This site on a phage-related protein from Clostridium kluyveri poses a problem of mixed chemistry: its helices present leucine, isoleucine and valine beside both acidic and basic residues. A binder has to cover the oily surface without stranding those charges away from water.

Target sequence: MSENTDMKQLGVEVELDRKRRLVFDLNALCDIEEKYESVDNAIKAVGKFGKGGMKDLRYMLWKGLSNEDEKLTEEDAGRLMDTPMLGVLTDKLLLALGISLPPKNESKNEETKGTDAAKK

Starting sequence of the 91-residue minibinder: SERERARRIARRLIEAIARGEGSREEYERIAEEGYRLNLGIFIDELREAIRRVPDERLRRSLEEMVRELLKIEPERVINALAIAGLYLQAQ

The two are predicted to dock like this:
């Protein structure tokens, strides 16, 4: 009850070898920006799916899973991508990235007061 | 009406994504208009606009993304929509 009110679920749940959570923490975002110069460039690289974008998807999945599983390697993430639901996995990864970026209306009271301002 | 305004904003966003030439900032701006008007009605109208997308792969991806939007903090919806738009235009 208080978890639903005080702490929104950070990240996105995915079913891989087990239930895992995709979270892009600050270290992951910094790594992504270093590799791609911007988060937007990383998103575009992943979007070229089938045109060389598979390695970028693997990297992004690795960074999103590493918050929960710090010992996971990029090769491990690649093995987890061997799933018939790869498109669903990709969509969830991008949603998790969007959740991880700072919101436009972020404040000390993120829960309901930001929503109240949106009613206007 | 508020629903009619939300419909126009939702169609504008989906059409911009389908054209594949927008920036993340453009998608954010349009999504923010819908968010500020009425998020619940805007989401409903996004679902309707998506049903009109002829490209089946794009339609499926958008439908899945919108379904997940109801599970996140409302103030993060703008980010999620804009990122989805940028990803889908790159495909």
């Amino acid at each position: 009850m208080s978890e639903n009110t005080d702490m929104k679920q950070l990240g996105v749940e995915v079913e891989l070898d087990r239930k895992r959570r995709l979270v892009f923490d600050l270290n992951a975002l910094c790594d992504i920006e270093e590799k791609y110069e911007s988060v937007d460039n990383a998103i575009k690289a992943v979007g070229k799916f089938g045109k060389g974008g598979m390695k970028d998807l693997r990297y992004m999945l690795w960074k999103g899973l590493s918050n929960e599983d710090e010992k996971l390697t990029e090769e491990d993430a690649g093995r987890l991508m061997d799933t018939p639901m790869l498109g669903v996995l990709t969509d969830k990864l991008l949603l998790a990235l969007g959740i991880s970026l700072p919101p436009k209306n972020e404040s000390k009271n993120e829960e309901t007061k930001g929503t109240d301002a949106a009613k206007k | 009406s508020e629903r009619e305004r939300a419909r126009r904003i939702a169609r504008r966003l989906i059409e911009a994504i389908a054209r594949g030439e927008g920036s993340r900032e453009e998608y954010e701006r349009i999504a923010e208009e819908g968010y500020r008007l009425n998020l619940g009605i805007f989401i409903d109208e996004l679902r309707e606009a998506i049903r009109r997308v002829p490209d089946e792969r794009l339609r499926r991806s958008l439908e899945e993304m919108v379904r997940e939007l109801l599970k996140i903090e409302p103030e993060r919806v703008i980010n999620a929509l804009a990122i989805a738009g940028l990803y889908l235009q790159a495909q």

All structures here are computer models, and all effects on binding are predicted from them, with nothing measured. Each candidate is built on and compared with the baseline, the best design so far, and its substitutions are carried forward only where stated. Residues belong to the binder unless identified as the target's.

What follows from Arg24 to Met, Tyr35 to Gln, Glu73 to Lys and Gln91 to Tyr?

Result: This candidate is predicted to weaken binding greatly. In the baseline, Arg24 forms a salt bridge with target Asp40, Tyr35 touches target Ala118 and Gln91 rests on target Gly47. Methionine cannot keep that bridge, but the candidate has no reliable placement, so the cause is uncertain.

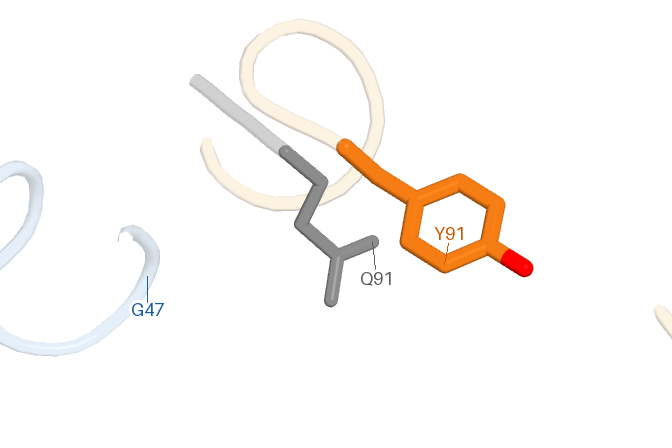
Gln91 to Tyr beside target Gly47, with the old side chain gray, the new one orange and the target blue. These views use one predicted model apiece and draw its polar contacts as dashes; the text counts only contacts that most of the models share.

How do Glu73 to Thr and Ala90 to Asn fare?

Result: The pair is predicted to destabilize the complex. Glu73, in a loop, has no steady partner, while Ala90, in helix 5, sits against target Lys44 and Gly47. Asparagine may fit there less well, though the model is too uncertain to tell.

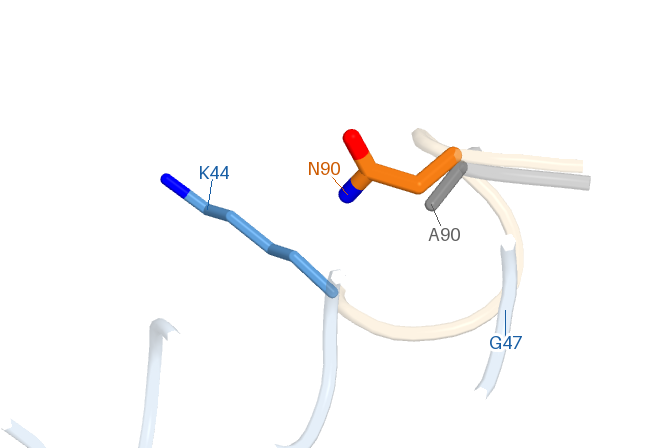
Ala90 to Asn near target Lys44 and Gly47.

What about Glu73 to Gln, Glu75 to Val, Leu86 to Thr and Tyr87 to Arg?

Result: Binding is predicted to diminish sharply, and no dependable pose emerges. Leu86 originally covers target Asp40, Ile43 and Lys44, and Tyr87 covers target Val46, Gly47, Thr90 and Leu94. Shortening one and charging the other plausibly spoils this packing.

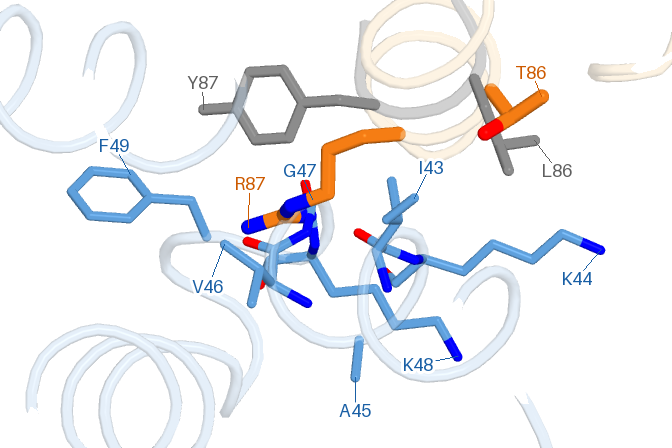
Tyr87 to Arg and Leu86 to Thr, overlaid on the earlier pose along target Ile43 through Phe49.

What do Glu73 to Val and Leu86 to Glu do?

Result: They are predicted to destabilize the complex severely. The new contacts are unresolved, but glutamate would bring negative charge to where leucine meets target Asp40 and Ile43, inviting repulsion.

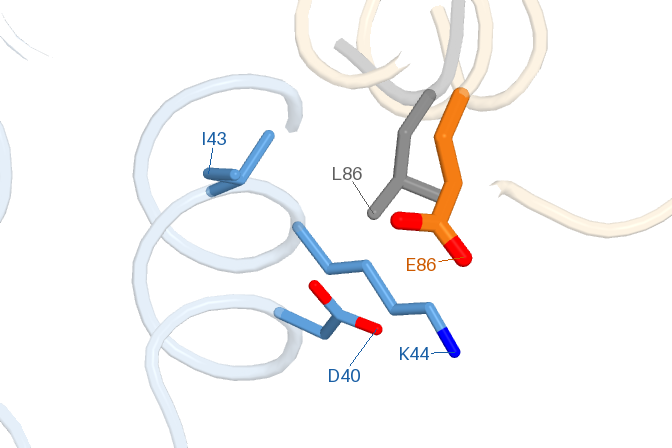
Leu86 to Glu, overlaid on the earlier pose beside target Asp40, Ile43 and Lys44.

What comes of Arg76 to Ile and Gln91 to Ala?

Result: These substitutions are predicted to diminish binding. Arg76 hydrogen-bonds to the backbone of target Ile99 and Leu101, which an isoleucine side chain cannot do. That is a likely cost, although the candidate's placement is uncertain and Gln91 also changes.

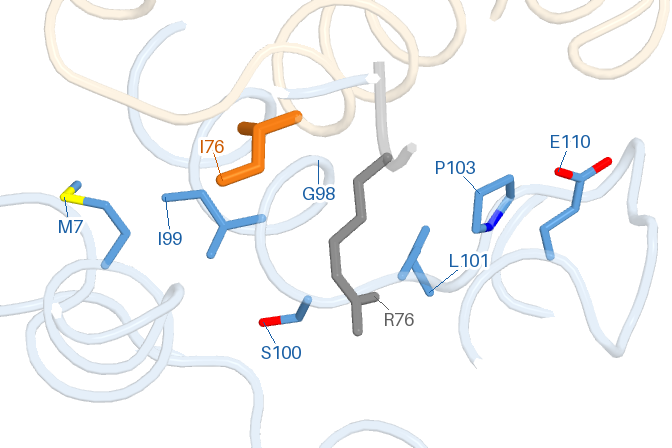
Arg76 to Ile near target Ile99, Leu101 and Pro103.

How does the complex respond to Glu64 to Phe and Leu86 to Lys?

Result: This pair is predicted to weaken binding. It removes an acid near target Asp91 but again gives up Leu86. No trustworthy pose results, so the value of leucine's nonpolar packing remains an inference.

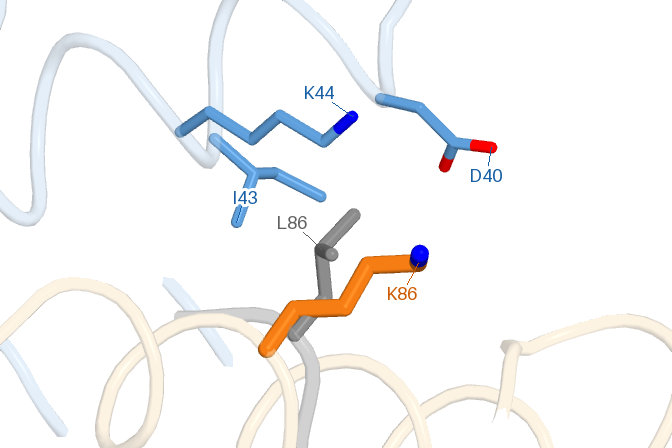
Leu86 to Lys beside target Asp40, Ile43 and Lys44.

What is the effect of Leu69 to Ala and Ala84 to Lys?

Result: Binding is predicted to strengthen greatly, and this candidate becomes the baseline. Neither original residue has a steady target partner. Now Lys84 reaches from helix 5 to form a salt bridge with target Asp91, the binder shifts, and Asn79 gains a hydrogen bond to the backbone of target Gly98. The bridge probably helps, though Ala69, still out of contact, may assist the shift.

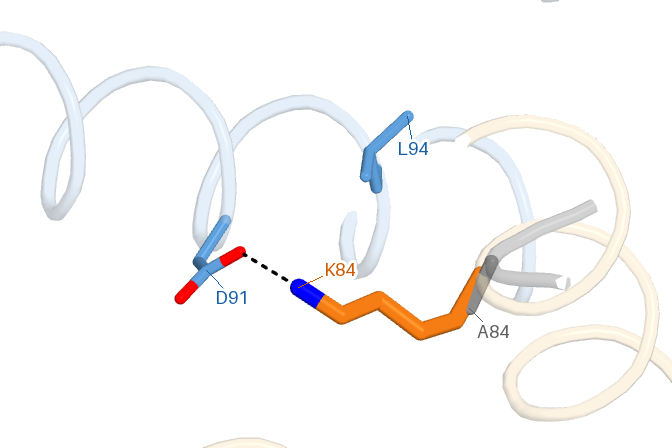
Ala84 to Lys near target Asp91 and Leu94.

Where do Met65 to Leu and Leu86 to Asp lead?

Result: The complex is predicted to be strongly destabilized. Position 65 keeps target Leu95 but loses target Leu94. Asp86 gives up leucine's packing and sits near target Asp40, probably adding repulsion to the loss.

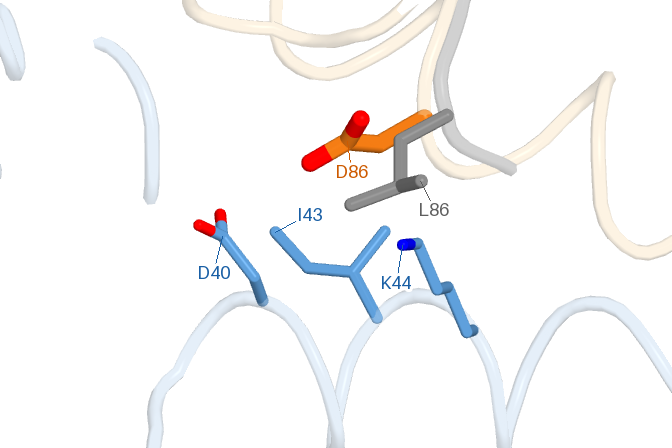
Leu86 to Asp beside target Asp40, Ile43 and Lys44.

What happens with Glu25 to Gln, Glu28 to Asp, Glu75 to Lys and Tyr87 to Lys?

Result: Predicted binding is about unchanged. Asp28 touches target Lys104 without the former salt bridge, and Lys87 keeps target Gly47 and Leu94 but loses target Val46 and Thr90. A new bridge from Glu68 to target Lys92 may compensate.

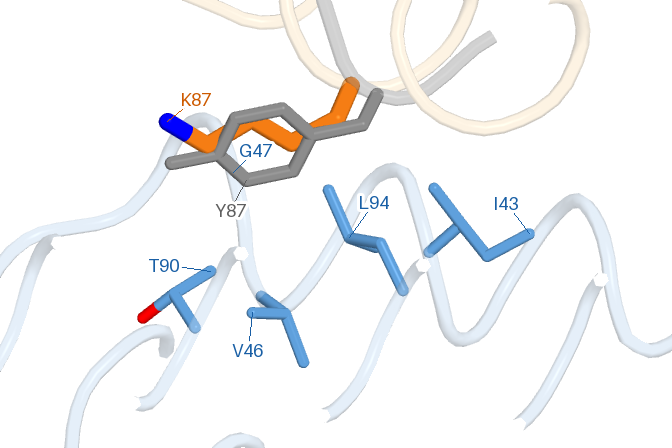
Tyr87 to Lys among target Val46, Gly47, Thr90 and Leu94.

How do Arg76 to His and Ala90 to Leu compare with the baseline?

Result: They are predicted to weaken binding. Histidine still touches target Ile99 but loses arginine's hydrogen bonds to the target backbone. Leu90 adds contact with target Lys48, apparently too little to offset that loss.

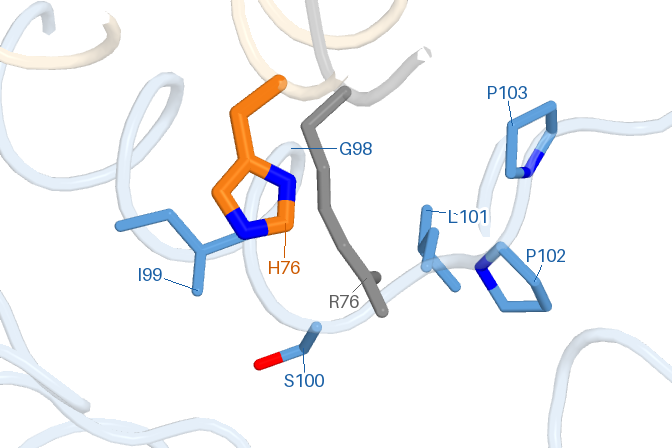
Arg76 to His along target Gly98 through Pro103.

What do Ala69 to Tyr and Lys84 to His bring?

Result: This candidate is predicted to diminish binding markedly. Tyr69 reaches target Leu95 and His84 meets target Leu94, but the salt bridge to target Asp91 disappears, as does Ser61's hydrogen bond to it. Added packing seems a poor exchange for these polar links.

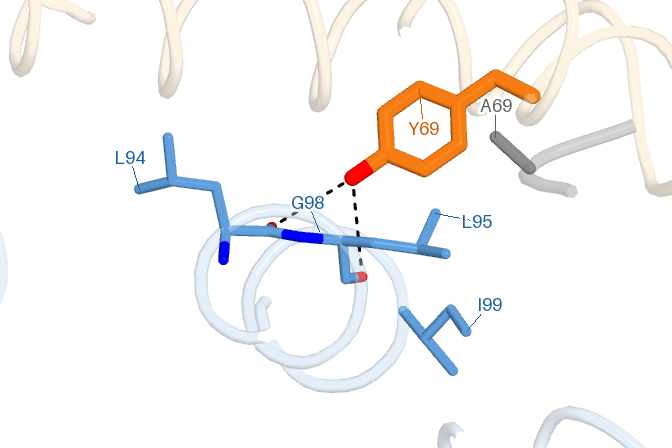
Ala69 to Tyr near target Leu94, Leu95, Gly98 and Ile99.

What about Glu32 to Pro and Ser61 to Leu?

Result: The complex is predicted to be about as stable as before. Glu32 only grazes target Asn105, and Ser61 hydrogen-bonds to target Asp91. Neither replacement has a steady partner, which suggests those contacts are dispensable.

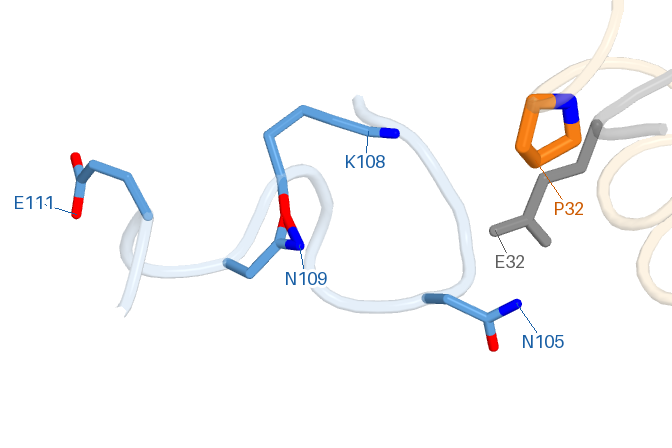
Glu32 to Pro near target Asn105, Lys108, Asn109 and Glu111.

How do Ser61 to Glu and Ile72 to Ala, both in helix 4, fare?

Result: They are predicted to boost binding, and both enter the baseline. Alanine keeps contact with target Ile99 while dropping target Gln9 and Leu10. Glu61 trades a hydrogen bond for a like charge near target Asp91. These contacts do not explain the gain.

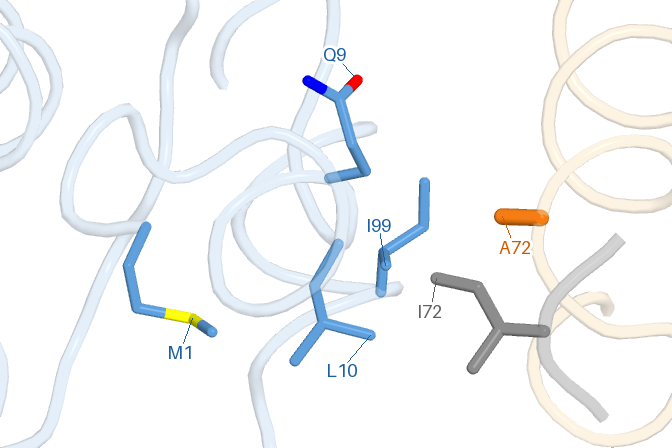
Ile72 to Ala near target Gln9, Leu10 and Ile99.

What follows from Ala72 to Val and Lys84 to Ala?

Result: Binding is predicted to weaken sharply. Valine touches target Ile99 just as alanine does, whereas Ala84 loses the bridge to target Asp91. The missing bridge is the likelier cause, though it is not tested alone.

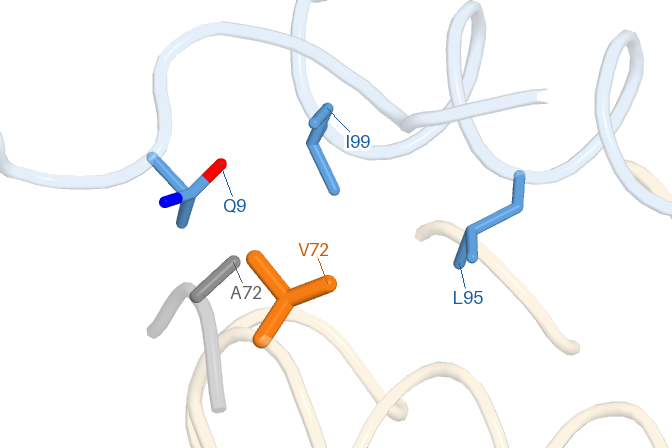
Ala72 to Val near target Gln9, Leu95 and Ile99.

What do Glu61 to Phe and Ala72 to Ile do?

Result: Together they are predicted to destabilize the complex greatly. Phe61 replaces the acid beside target Asp91, and Ile72 regains target Leu10. The binder shifts, and Asn79 loses its hydrogen bond to target Gly98, so the added bulk may disturb the seating of helix 5.

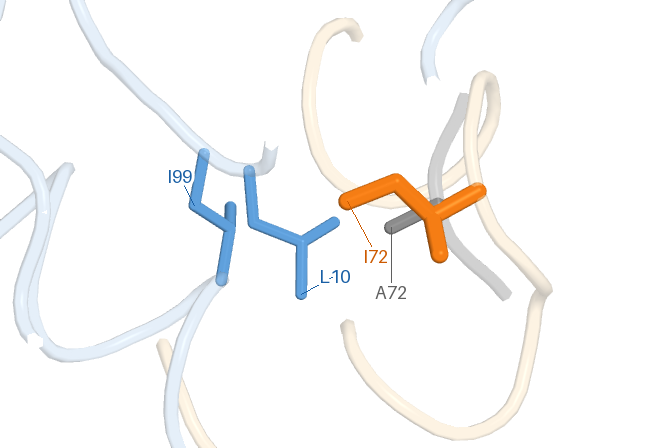
Ala72 to Ile beside target Leu10 and Ile99, with the old binder overlaid on the new pose.

What comes of Ile83 to Gln and Lys84 to Gln?

Result: The pair is predicted to diminish binding steeply, with no reliable pose. Ile83 normally nestles among target Ile43, Leu94, Leu97 and Leu101. Glutamine would put a polar amide in that oily patch and, at position 84, remove the charge paired with target Asp91.

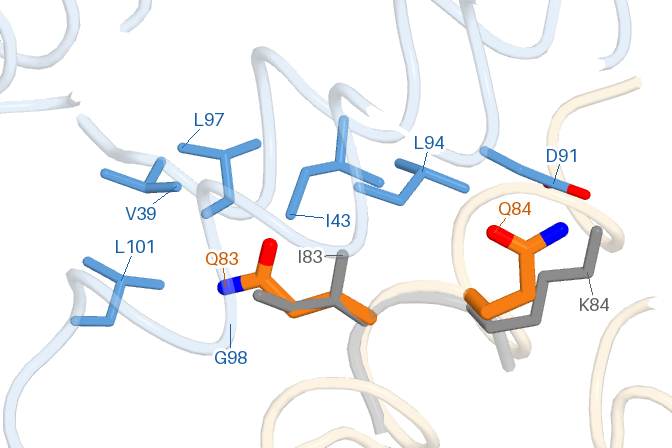
Ile83 to Gln and Lys84 to Gln, overlaid on the earlier pose near target Ile43, Asp91, Leu94 and Leu97.

What is the effect of Glu28 to Asp, Glu61 to Thr, Glu73 to Asp and Ala90 to Ser?

Result: This candidate is predicted to stabilize the complex and becomes the baseline. Thr61 rests against target Asp91 without a like charge, and Glu64 gains a salt bridge with target Lys92. Asp28 and Ser90 keep their predecessors' contacts, while position 73 still has none. Relief of repulsion is plausible, but no substitution is isolated.

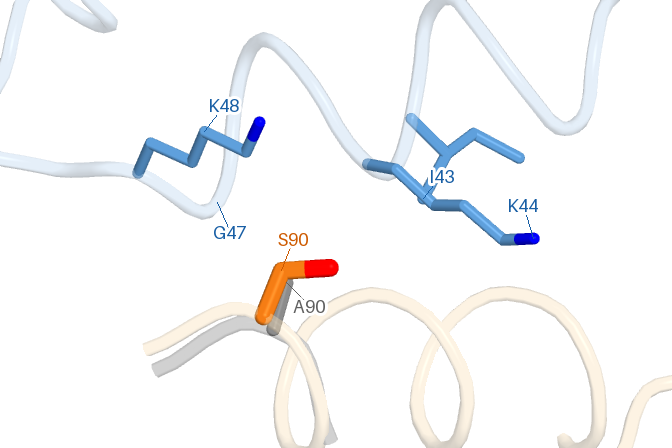
Ala90 to Ser near target Ile43, Lys44, Gly47 and Lys48.

What happens with Thr61 to His, Glu68 to Tyr, Ile83 to Arg and Ser90 to Tyr?

Result: They are predicted to weaken binding greatly. His61 adds a hydrogen bond to target Asp91, Tyr68 adds contact with target Lys92, and Tyr90 keeps serine's partners. However, Arg83 loses target Leu97 and puts a charge against target Ile43 and Leu94, probably outweighing those additions.

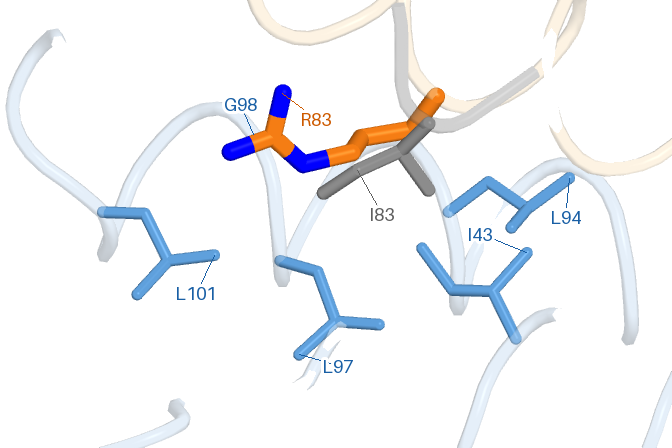
Ile83 to Arg among target Ile43, Leu94, Leu97 and Leu101.

The best design carries Glu28 to Asp, Ser61 to Thr, Leu69 to Ala, Ile72 to Ala, Glu73 to Asp, Ala84 to Lys and Ala90 to Ser. It is predicted to bind far better than the start, with a confidently modelled interface.

Final sequence: SERERARRIARRLIEAIARGEGSREEYDRIAEEGYRLNLGIFIDELREAIRRVPDERLRRTLEEMVREALKADPERVINALAIKGLYLQSQ

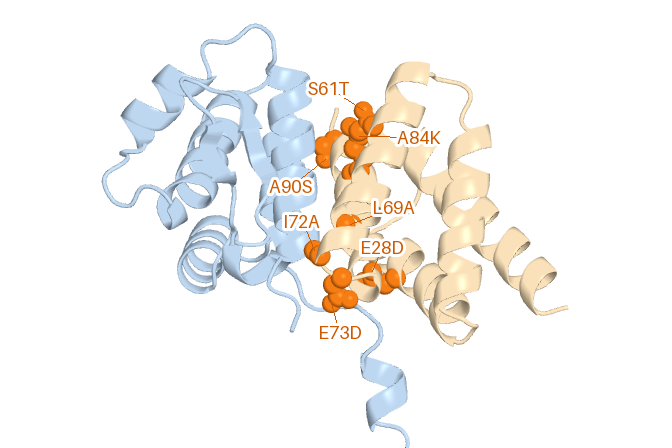
The final complex, with the target pale blue, the binder pale orange and side chains that differ from the start as orange spheres.

The predictions favor an interface carried by helix 5. It has nonpolar Ile83 against target Ile43, Leu94 and Leu97, nonpolar Leu86 over target Ile43, and positive Lys84 paired with target Asp91. Arg76 and Asn79 supply hydrogen bonds to the target backbone. Tyr87 adds packing, although one candidate tolerates lysine there.

Around this core, the predictions favor small residues at positions 69, 72 and 90 and a compact, neutral one at 61. They disfavor polar or charged replacements at 83 and 86, especially an acid near target Asp40, and the loss of Arg76 or Lys84. Since every candidate combines substitutions, each of these preferences is an inference.